Client: The target is the cytotoxic translational repressor of a toxin-antitoxin stability system from Methanoregula sp.

Target sequence: MPYRVLIPHHAKKQLRDIPREFASRILDALEGFAQDLDYARWDVRKVRDSPKHQPRYRLRSGDYRVTLLIAHTTLIIEVISVRRRKGNLKY

Starting antibody Fv, numbered sequentially along each chain, heavy (HC) and light (LC): VH: QVQLVQSGAEVKKPGSSVKVSCKASGYTFTSYYINWVRQAPGQGLEWMGWILPLFGFEYYNPKFKGRVTITADKSTSTAYMELSSLRSEDTAVYYCARQKGDNPLDYWGQGTTVTVSS VL: DIVMTQSPDSLAVSLGERATINCRSSQSLLLSDGSNDLEWYQQKPGQPPKLLIYKASTRASGVPDRFSGSGSGTDFTLTISSLQAEDVAVYYCFHSQNPPGTFGGGTKVEIK

Co-folded model of the target and the binder:
Amino acid sequence: MPYRVLIPHHAKKQLRDIPREFASRILDALEGFAQDLDYARWDVRKVRDSPKHQPRYRLRSGDYRVTLLIAHTTLIIEVISVRRRKGNLKY
Amino acid sequence: QVQLVQSGAEVKKPGSSVKVSCKASGYTFTSYYINWVRQAPGQGLEWMGWILPLFGFEYYNPKFKGRVTITADKSTSTAYMELSSLRSEDTAVYYCARQKGDNPLDYWGQGTTVTVSS
Amino acid sequence: DIVMTQSPDSLAVSLGERATINCRSSQSLLLSDGSNDLEWYQQKPGQPPKLLIYKASTRASGVPDRFSGSGSGTDFTLTISSLQAEDVAVYYCFHSQNPPGTFGGGTKVEIK
């Protein structure tokens, strides 16, 4: 069974606030990662200082970073936030 | 072969709601946006919004926010557009069209005529 | 919201002659990869719109060579190099990558 991606309301708002071309690439990467869980292929890395009982992962897509919780028992990938990487703001 | 087949024509009274369906086949339904576009008689095309079915991720044209609801049923590969509080100005042909990412609207449904009259 | 302005509103062209349709956007349609978020659609009476051109200049599959698109940023042109009878239609420009998506007002092309 592939993993299910949960995008809560606040994360959907974040995706609507970025240019659609980048949001679409993030969504494609989330779809792909949920199907094969191939961390290297989708550029997903564990966040080093995350809590051990709630480890966090970061999916990288261009200038954007997507923070994830991955629940292997329920097969759910939850999107916590979508942010443009620090120090790469074009304003 | 890619197809988008829409529900049949509707005649509605002012103040009611209409729900138009768009059944997709021949491709991976959940991975493509479904856009809704309408056209009043003798008028141009007007974009209403879209949904990406995989994530239940929708965007509405602010012009229609509050009256339009776009949904999808992944199990039947069917998208829906519901327009509430209908007025005579909502008389139009309603189209669905698919879109992958930043690609164009490459396949369109046949259109659904909605007539709002008293 | 990006405003798409088409000109002219209508155009009468003799068979075999060139038809030129303009579309201007209120903001740049350039994407990060250097392509333009600009499409052209053809609509014949009683039919749904049909994709002709995407990314400003790329012809969709099955579209005759007489259709070409050009322009970048805010100014775009659809050209029909030798108008055929089956080209009688309304033509719309469209952008989608900075929602809400908006169409131009349309240009009706007729045989003179």

Consultant: The structures and binding effects here all come from computation, not measurement.

Client: Suppose HC F57D/Y59K were present. Would this antibody become a poorer binder?

Consultant: Yes, a far poorer one is predicted. HC F57 rests against the target's K12, L15, R16 and L27, and HC Y59 against R16. The variant cannot be placed reliably. Charged groups probably replace those rings badly, though neither mutation can be blamed alone.

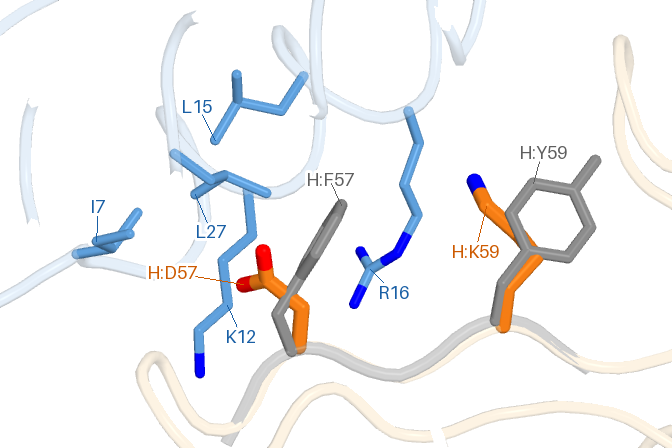
HC F57D/Y59K laid onto the earlier pose, with old side chains gray, new ones orange, and target I7, K12, L15, R16 and L27 blue. Here and below, any dashes link polar atoms that lie close in one sampled model; some don't hold up in repeat predictions, and the text doesn't count them.

Client: Can you tell me how binding shifts, if at all, with HC F57T/LC L31A?

Consultant: It shifts sharply downward in the prediction. Threonine is much smaller than the HC F57 ring, and alanine shortens LC L31, which lies against target E21. No dependable pose emerges, so lost packing is only a likely explanation.

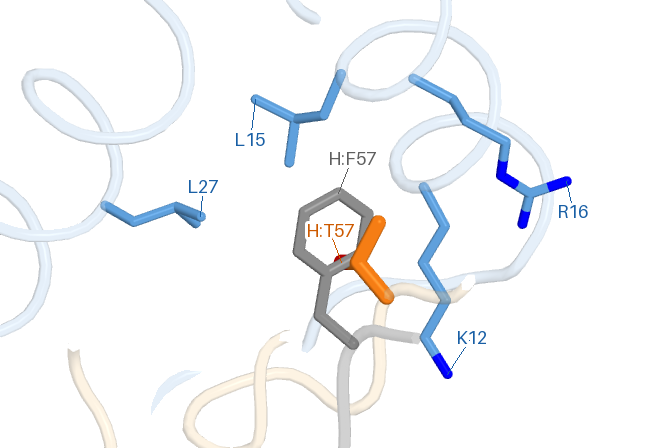
HC F57T with target K12, L15, R16 and L27.

Client: If we introduced HC Y33R/D102P, should we expect an improvement?

Consultant: No, expect a large decline. HC Y33 leans on target R20 and hydrogen-bonds to S24, whereas arginine only grazes S24 and L27. HC position 102 makes no lasting contact either way. The pose moves, HC W50 leaves target R20, and LC S32 loses a hydrogen bond to target E21. A positive charge so near R20 may be unwelcome, and proline may reshape the loop.

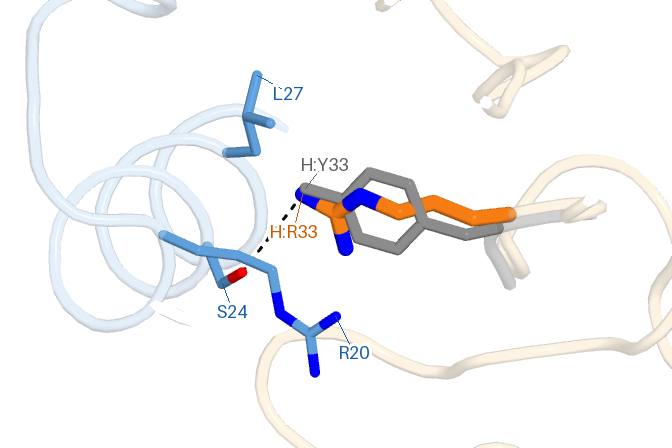
HC Y33R with target R20, S24 and L27.

Client: Is HC Y33V/LC S32N worse at binding than the running best?

Consultant: Yes, it is predicted to be far worse, so the starting design stays. Valine cannot make the hydrogen bond from HC Y33 to target S24. LC S32 hydrogen-bonds to target E21 and touches F22, where asparagine may fit less well. The variant's pose is too uncertain to show what gives way.

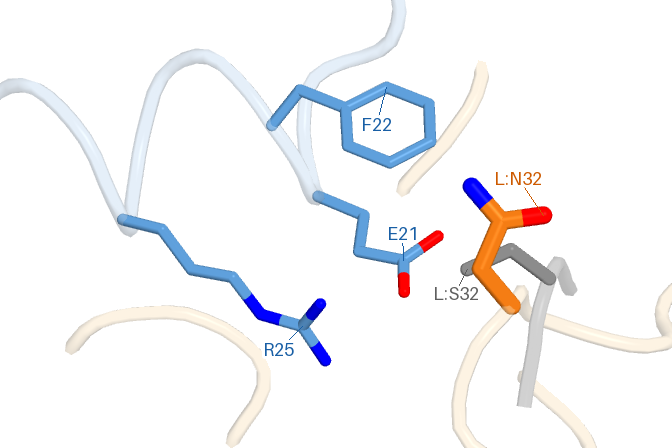
LC S32N with target E21, F22 and R25.

Client: Suppose the next trial carried HC G56D. Would we have a poorer binder?

Consultant: No, a better one is predicted, and it becomes the running best. This CDR-H2 position keeps its backbone hydrogen bond to target K12, while LC S96 gains one to target R20. A negative charge near the lysine plausibly helps, although no salt bridge appears.

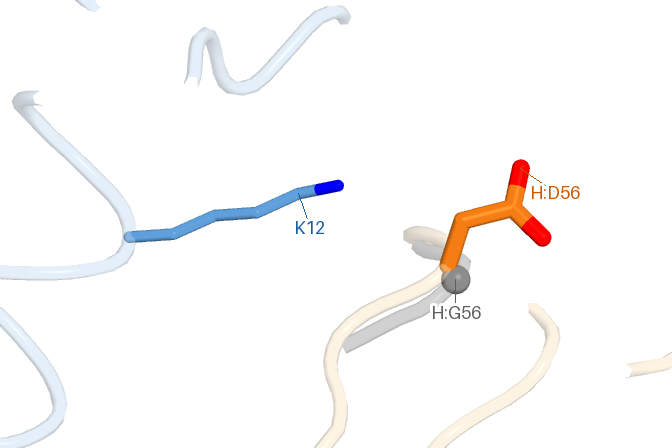
HC G56D with target K12.

Client: How does binding shift, if at all, with HC L54N?

Consultant: It hardly shifts in the prediction, and leucine stays. HC L54 lies against target E31, which asparagine only brushes. A polar side chain seems acceptable beside this glutamate, even with less contact.

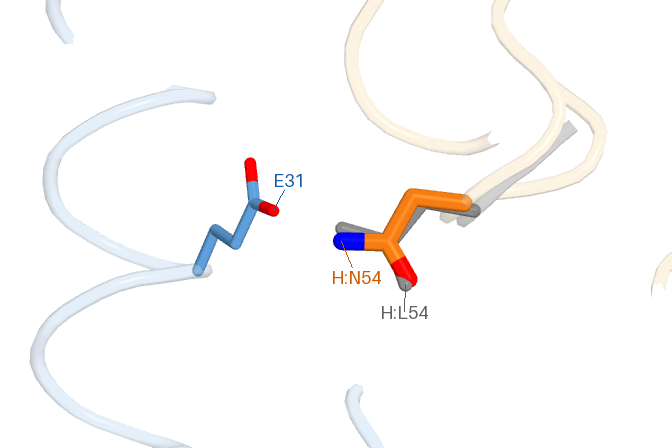
HC L54N with target E31.

Client: If we introduced HC N103G/LC Q97L, should the binder improve?

Consultant: Yes, improvement is expected, and both mutations carry forward. HC position 103 has no stable target contact before or after. LC Q97 by now only skims target R20 and E21, and leucine skims R20.

The larger changes lie elsewhere. The HC G101 backbone and LC S96 gain hydrogen bonds to target R20, while HC Y33 loses its hold on R20 and S24, and HC L52 loosens from target L27. Glycine may let CDR-H3 settle around R20, but the trial does not separate the mutations.

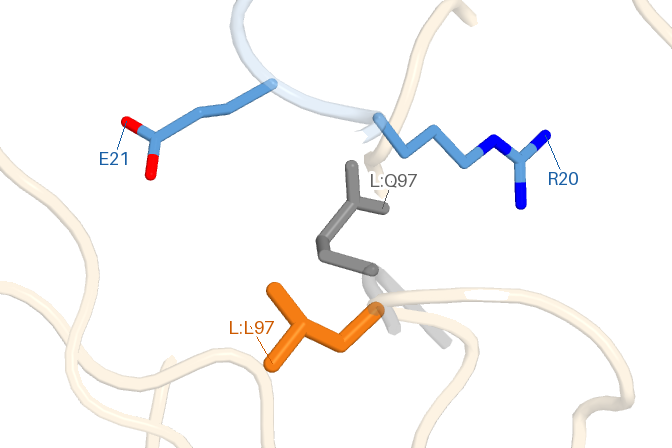
LC Q97L with target R20 and E21.

Client: Is HC Y33R on its own worse than the running best?

Consultant: Yes, it is computed to be worse. HC Y33 now touches target R20 and L27 only lightly. Arginine adds a hydrogen bond to target S24, as does HC D102, and both HC D102 and LC D37 form salt bridges with R20. However, R20 loses its packing with HC W50 and its hydrogen bonds to HC Q99 and G101. That arrangement seems to be worth more than the new charge pairs.

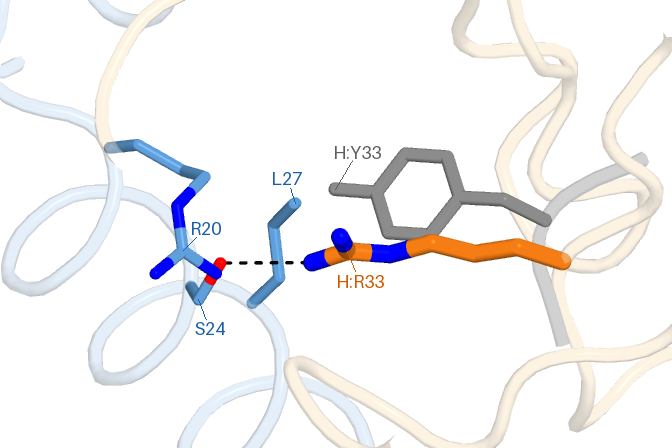
HC Y33R with target R20, S24 and L27.

Client: Suppose HC L54G were present. Would binding be poorer?

Consultant: Yes, poorer binding is predicted. Glycine gives up the contact leucine makes with target E31. Since asparagine is tolerated, the position may need some side chain, either to reach E31 or to limit the loop's flexibility.

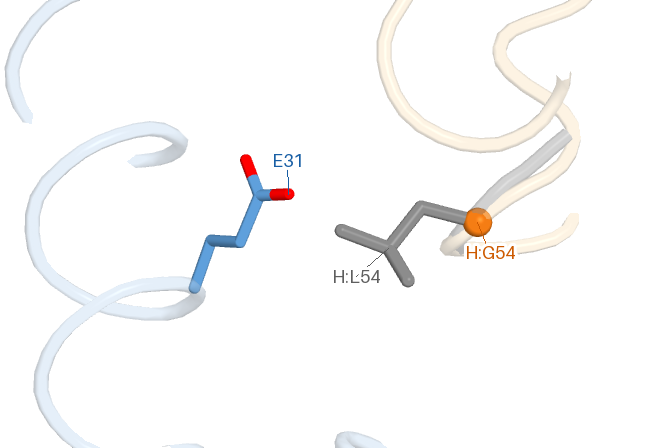
HC L54G with target E31.

Client: Could you tell me whether binding shifts with HC L52I/G101A?

Consultant: It shifts downward in the model. Isoleucine grazes target L27 as leucine does, and alanine keeps the backbone hydrogen bond to target R20. HC Y33 and LC L97 gain contacts with R20, and HC E58 gains a salt bridge to target K12. Meanwhile, hydrogen bonds from HC S31 to target E31 and from LC S96 to R20 disappear. These mixed changes do not clearly explain the decline.

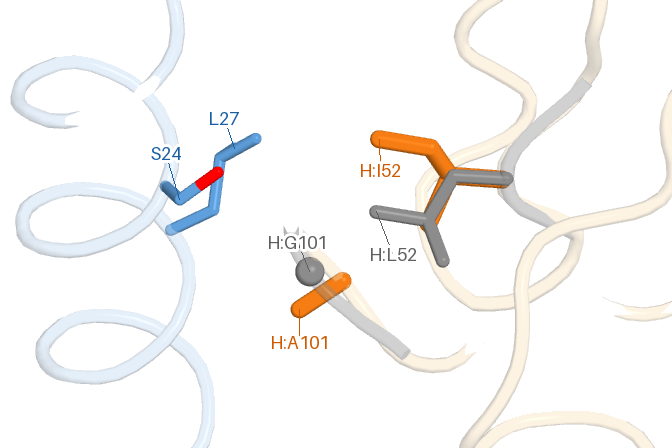
HC L52I/G101A with target S24 and L27.

Client: If we introduced HC F57W/E58W, should we expect a gain?

Consultant: No, expect a decline. HC W57 meets the same target residues as phenylalanine. HC W58 keeps the backbone hydrogen bond to target R16 but loses glutamate's salt bridge. HC Y59 also parts from R16, though HC F55 gains a backbone hydrogen bond to target K12. A looser grip on R16 is a plausible cause, and either mutation could contribute.

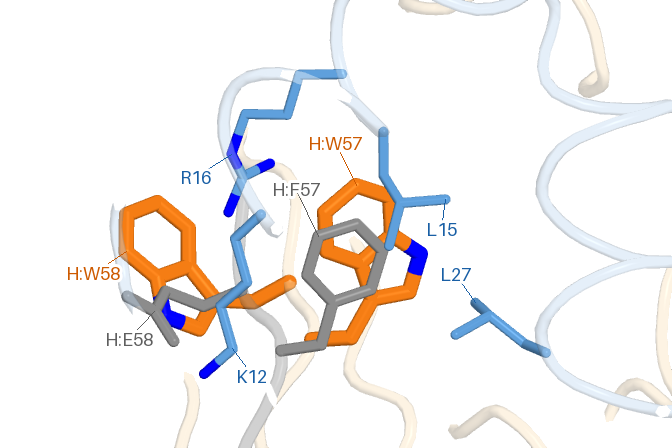
HC F57W/E58W with target K12, L15, R16 and L27.

Client: Is HC L54N, made on the current running best, any worse than that design?

Consultant: No, it is predicted to be about equivalent, and is not kept. Asparagine trades leucine's packing against target E31 for faint contact with V5 and E31. Again, the position does not appear to require a hydrophobic residue.

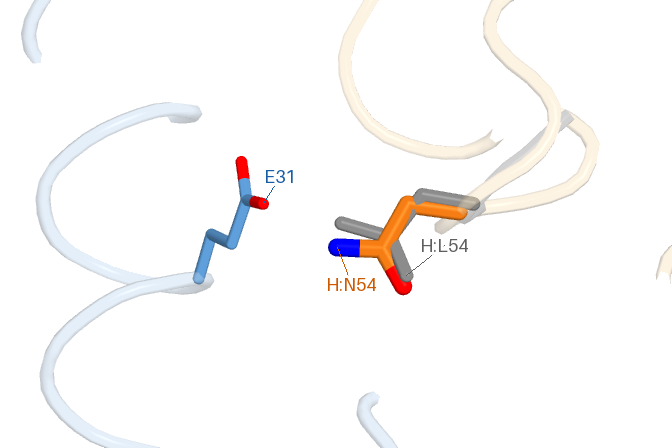
HC L54N with target E31.

Client: Suppose HC D102I were present. Would this be a poorer binder?

Consultant: No, a better one is predicted, and it becomes the running best. In CDR-H3, aspartate only brushes target R20, E21 and S24, whereas isoleucine settles against R20 and E21. LC P99 also gains contact with R20, while LC S32 leaves target F22. Charged residues have nonpolar stretches of carbon, which isoleucine may cover. Removing a negative charge beside E21 could help too.

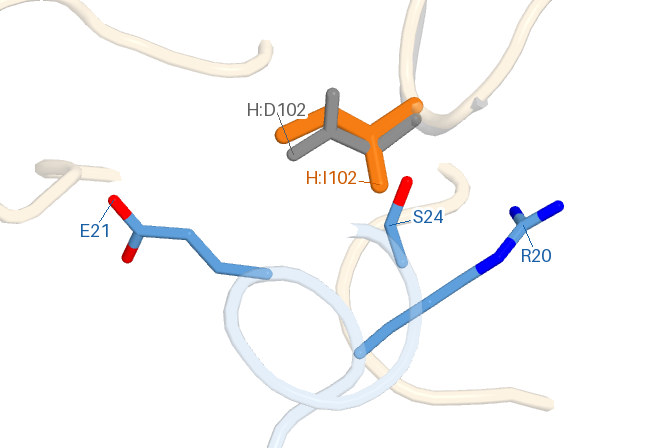
HC D102I with target R20, E21 and S24.

Client: Which way does binding shift, if at all, with HC E58P?

Consultant: Downward, according to the prediction. The backbone hydrogen bond to target R16 survives, but the salt bridge goes. LC P99 also slips off target R20, while LC S32 regains target F22. Both variants lacking HC E58 decline, which suggests that its charge matters, although proline may also strain the backbone.

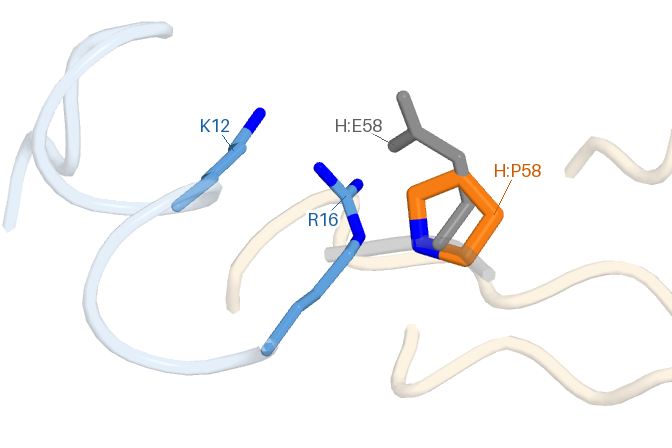
HC E58P with target K12 and R16.

Client: If we introduced HC F57R, should we expect the binder to improve?

Consultant: No, expect a steep decline, with no trustworthy pose. Phenylalanine sits among target L15, L27, K12 and R16. Arginine would put a positive charge into a partly greasy site with positive neighbors. Aspartate and threonine here also accompany large declines, so the site probably favors a nonpolar ring.

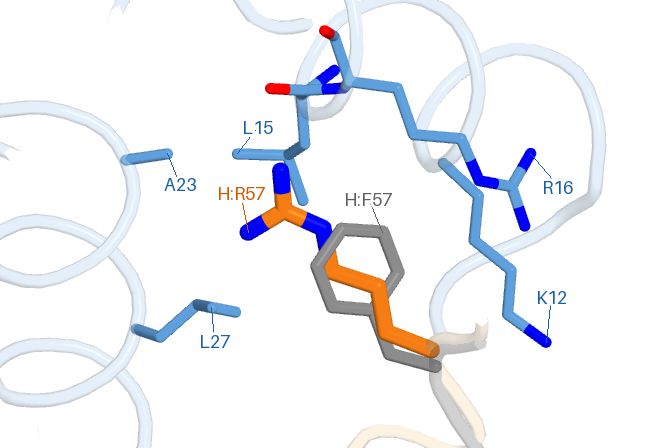
HC F57R laid onto the earlier pose, with target K12, L15, R16, A23 and L27.

Client: Is LC S32G worse at binding than the running best?

Consultant: No, it is computed to be about equivalent, and serine stays. Glycine loses the side-chain hydrogen bonds to target E21 and R25 but keeps the backbone one to E21. The hydroxyl may add little because water can make similar bonds.

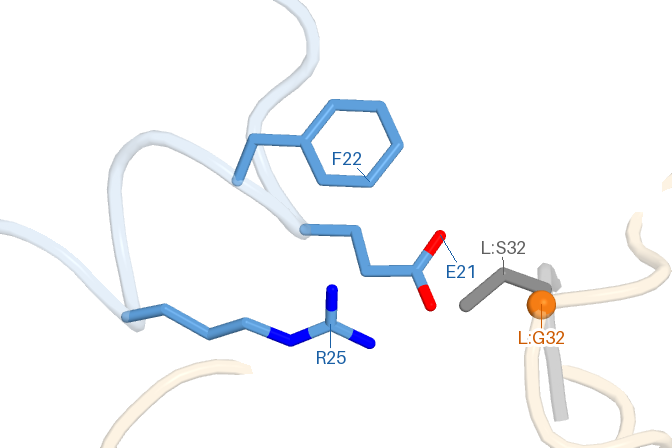
LC S32G with target E21, F22 and R25.

Client: Suppose HC F55Y were present. Would binding suffer?

Consultant: No, it is predicted to be about as good as before, so phenylalanine stays. HC F55 covers target V5, I7, L27, L30 and E31. Tyrosine still covers V5, I7 and L27, adds a backbone hydrogen bond to target K12, and hydrogen-bonds to the backbone of L27 and E31. The polar gains may simply offset the lost packing.

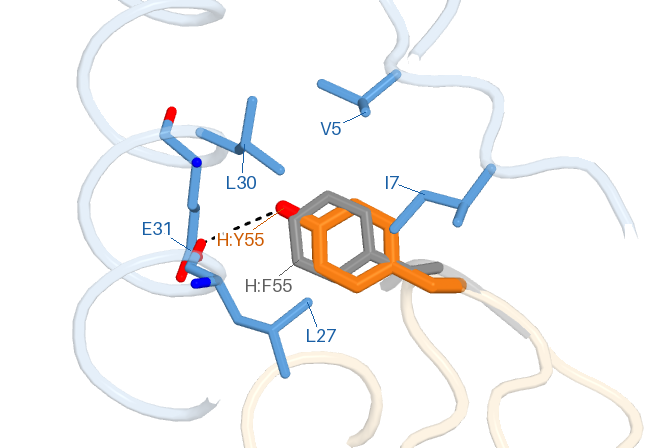
HC F55Y with target V5, I7, L27, L30 and E31.

Client: Which design is best overall?

Consultant: The one carrying HC G56D/D102I/N103G and LC Q97L. It is predicted to bind far better than the start, with a confidently modelled interface.

Final sequence: VH: QVQLVQSGAEVKKPGSSVKVSCKASGYTFTSYYINWVRQAPGQGLEWMGWILPLFDFEYYNPKFKGRVTITADKSTSTAYMELSSLRSEDTAVYYCARQKGIGPLDYWGQGTTVTVSS VL: DIVMTQSPDSLAVSLGERATINCRSSQSLLLSDGSNDLEWYQQKPGQPPKLLIYKASTRASGVPDRFSGSGSGTDFTLTISSLQAEDVAVYYCFHSLNPPGTFGGGTKVEIK

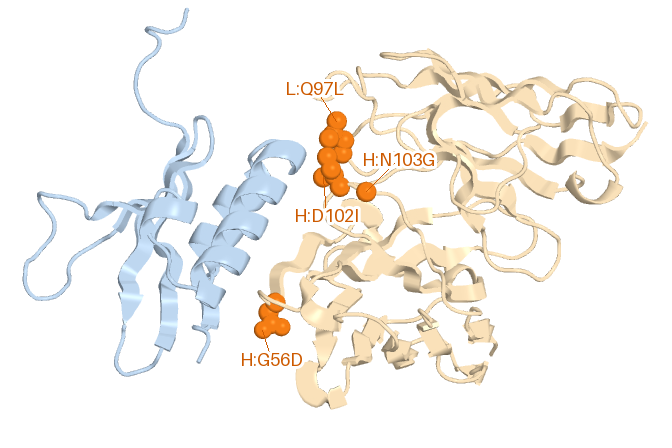
The final complex, with the target pale blue, the binder pale orange, and side chains that differ from the start as orange spheres.

Client: What does this target want from a binder?

Consultant: The predictions favor aromatic rings in CDR-H2 over the patch around target L27: phenylalanine at HC 57, and phenylalanine or tyrosine at HC 55. Near target K12 and R16, they favor acidic HC D56 and E58, with HC Y59 against R16. Beside target E31, HC S31 supplies a hydrogen bond and HC 54 accepts leucine or asparagine.

Target R20 is the other focus, enclosed by HC W50, HC I102 and LC P99 and hydrogen-bonded by HC Q99 and LC S96. Nonpolar isoleucine is preferred to aspartate at HC 102, and HC G103 and LC L97 are favored as a pair. At target E21, LC L31 provides packing, and the LC S32 backbone seems to matter more than its side chain.

The predictions argue against charged or small residues at HC 57, arginine at HC 33, glycine at HC 54 and losing the glutamate at HC 58. They also discourage new polar contacts that come at the cost of the existing hold on target R20.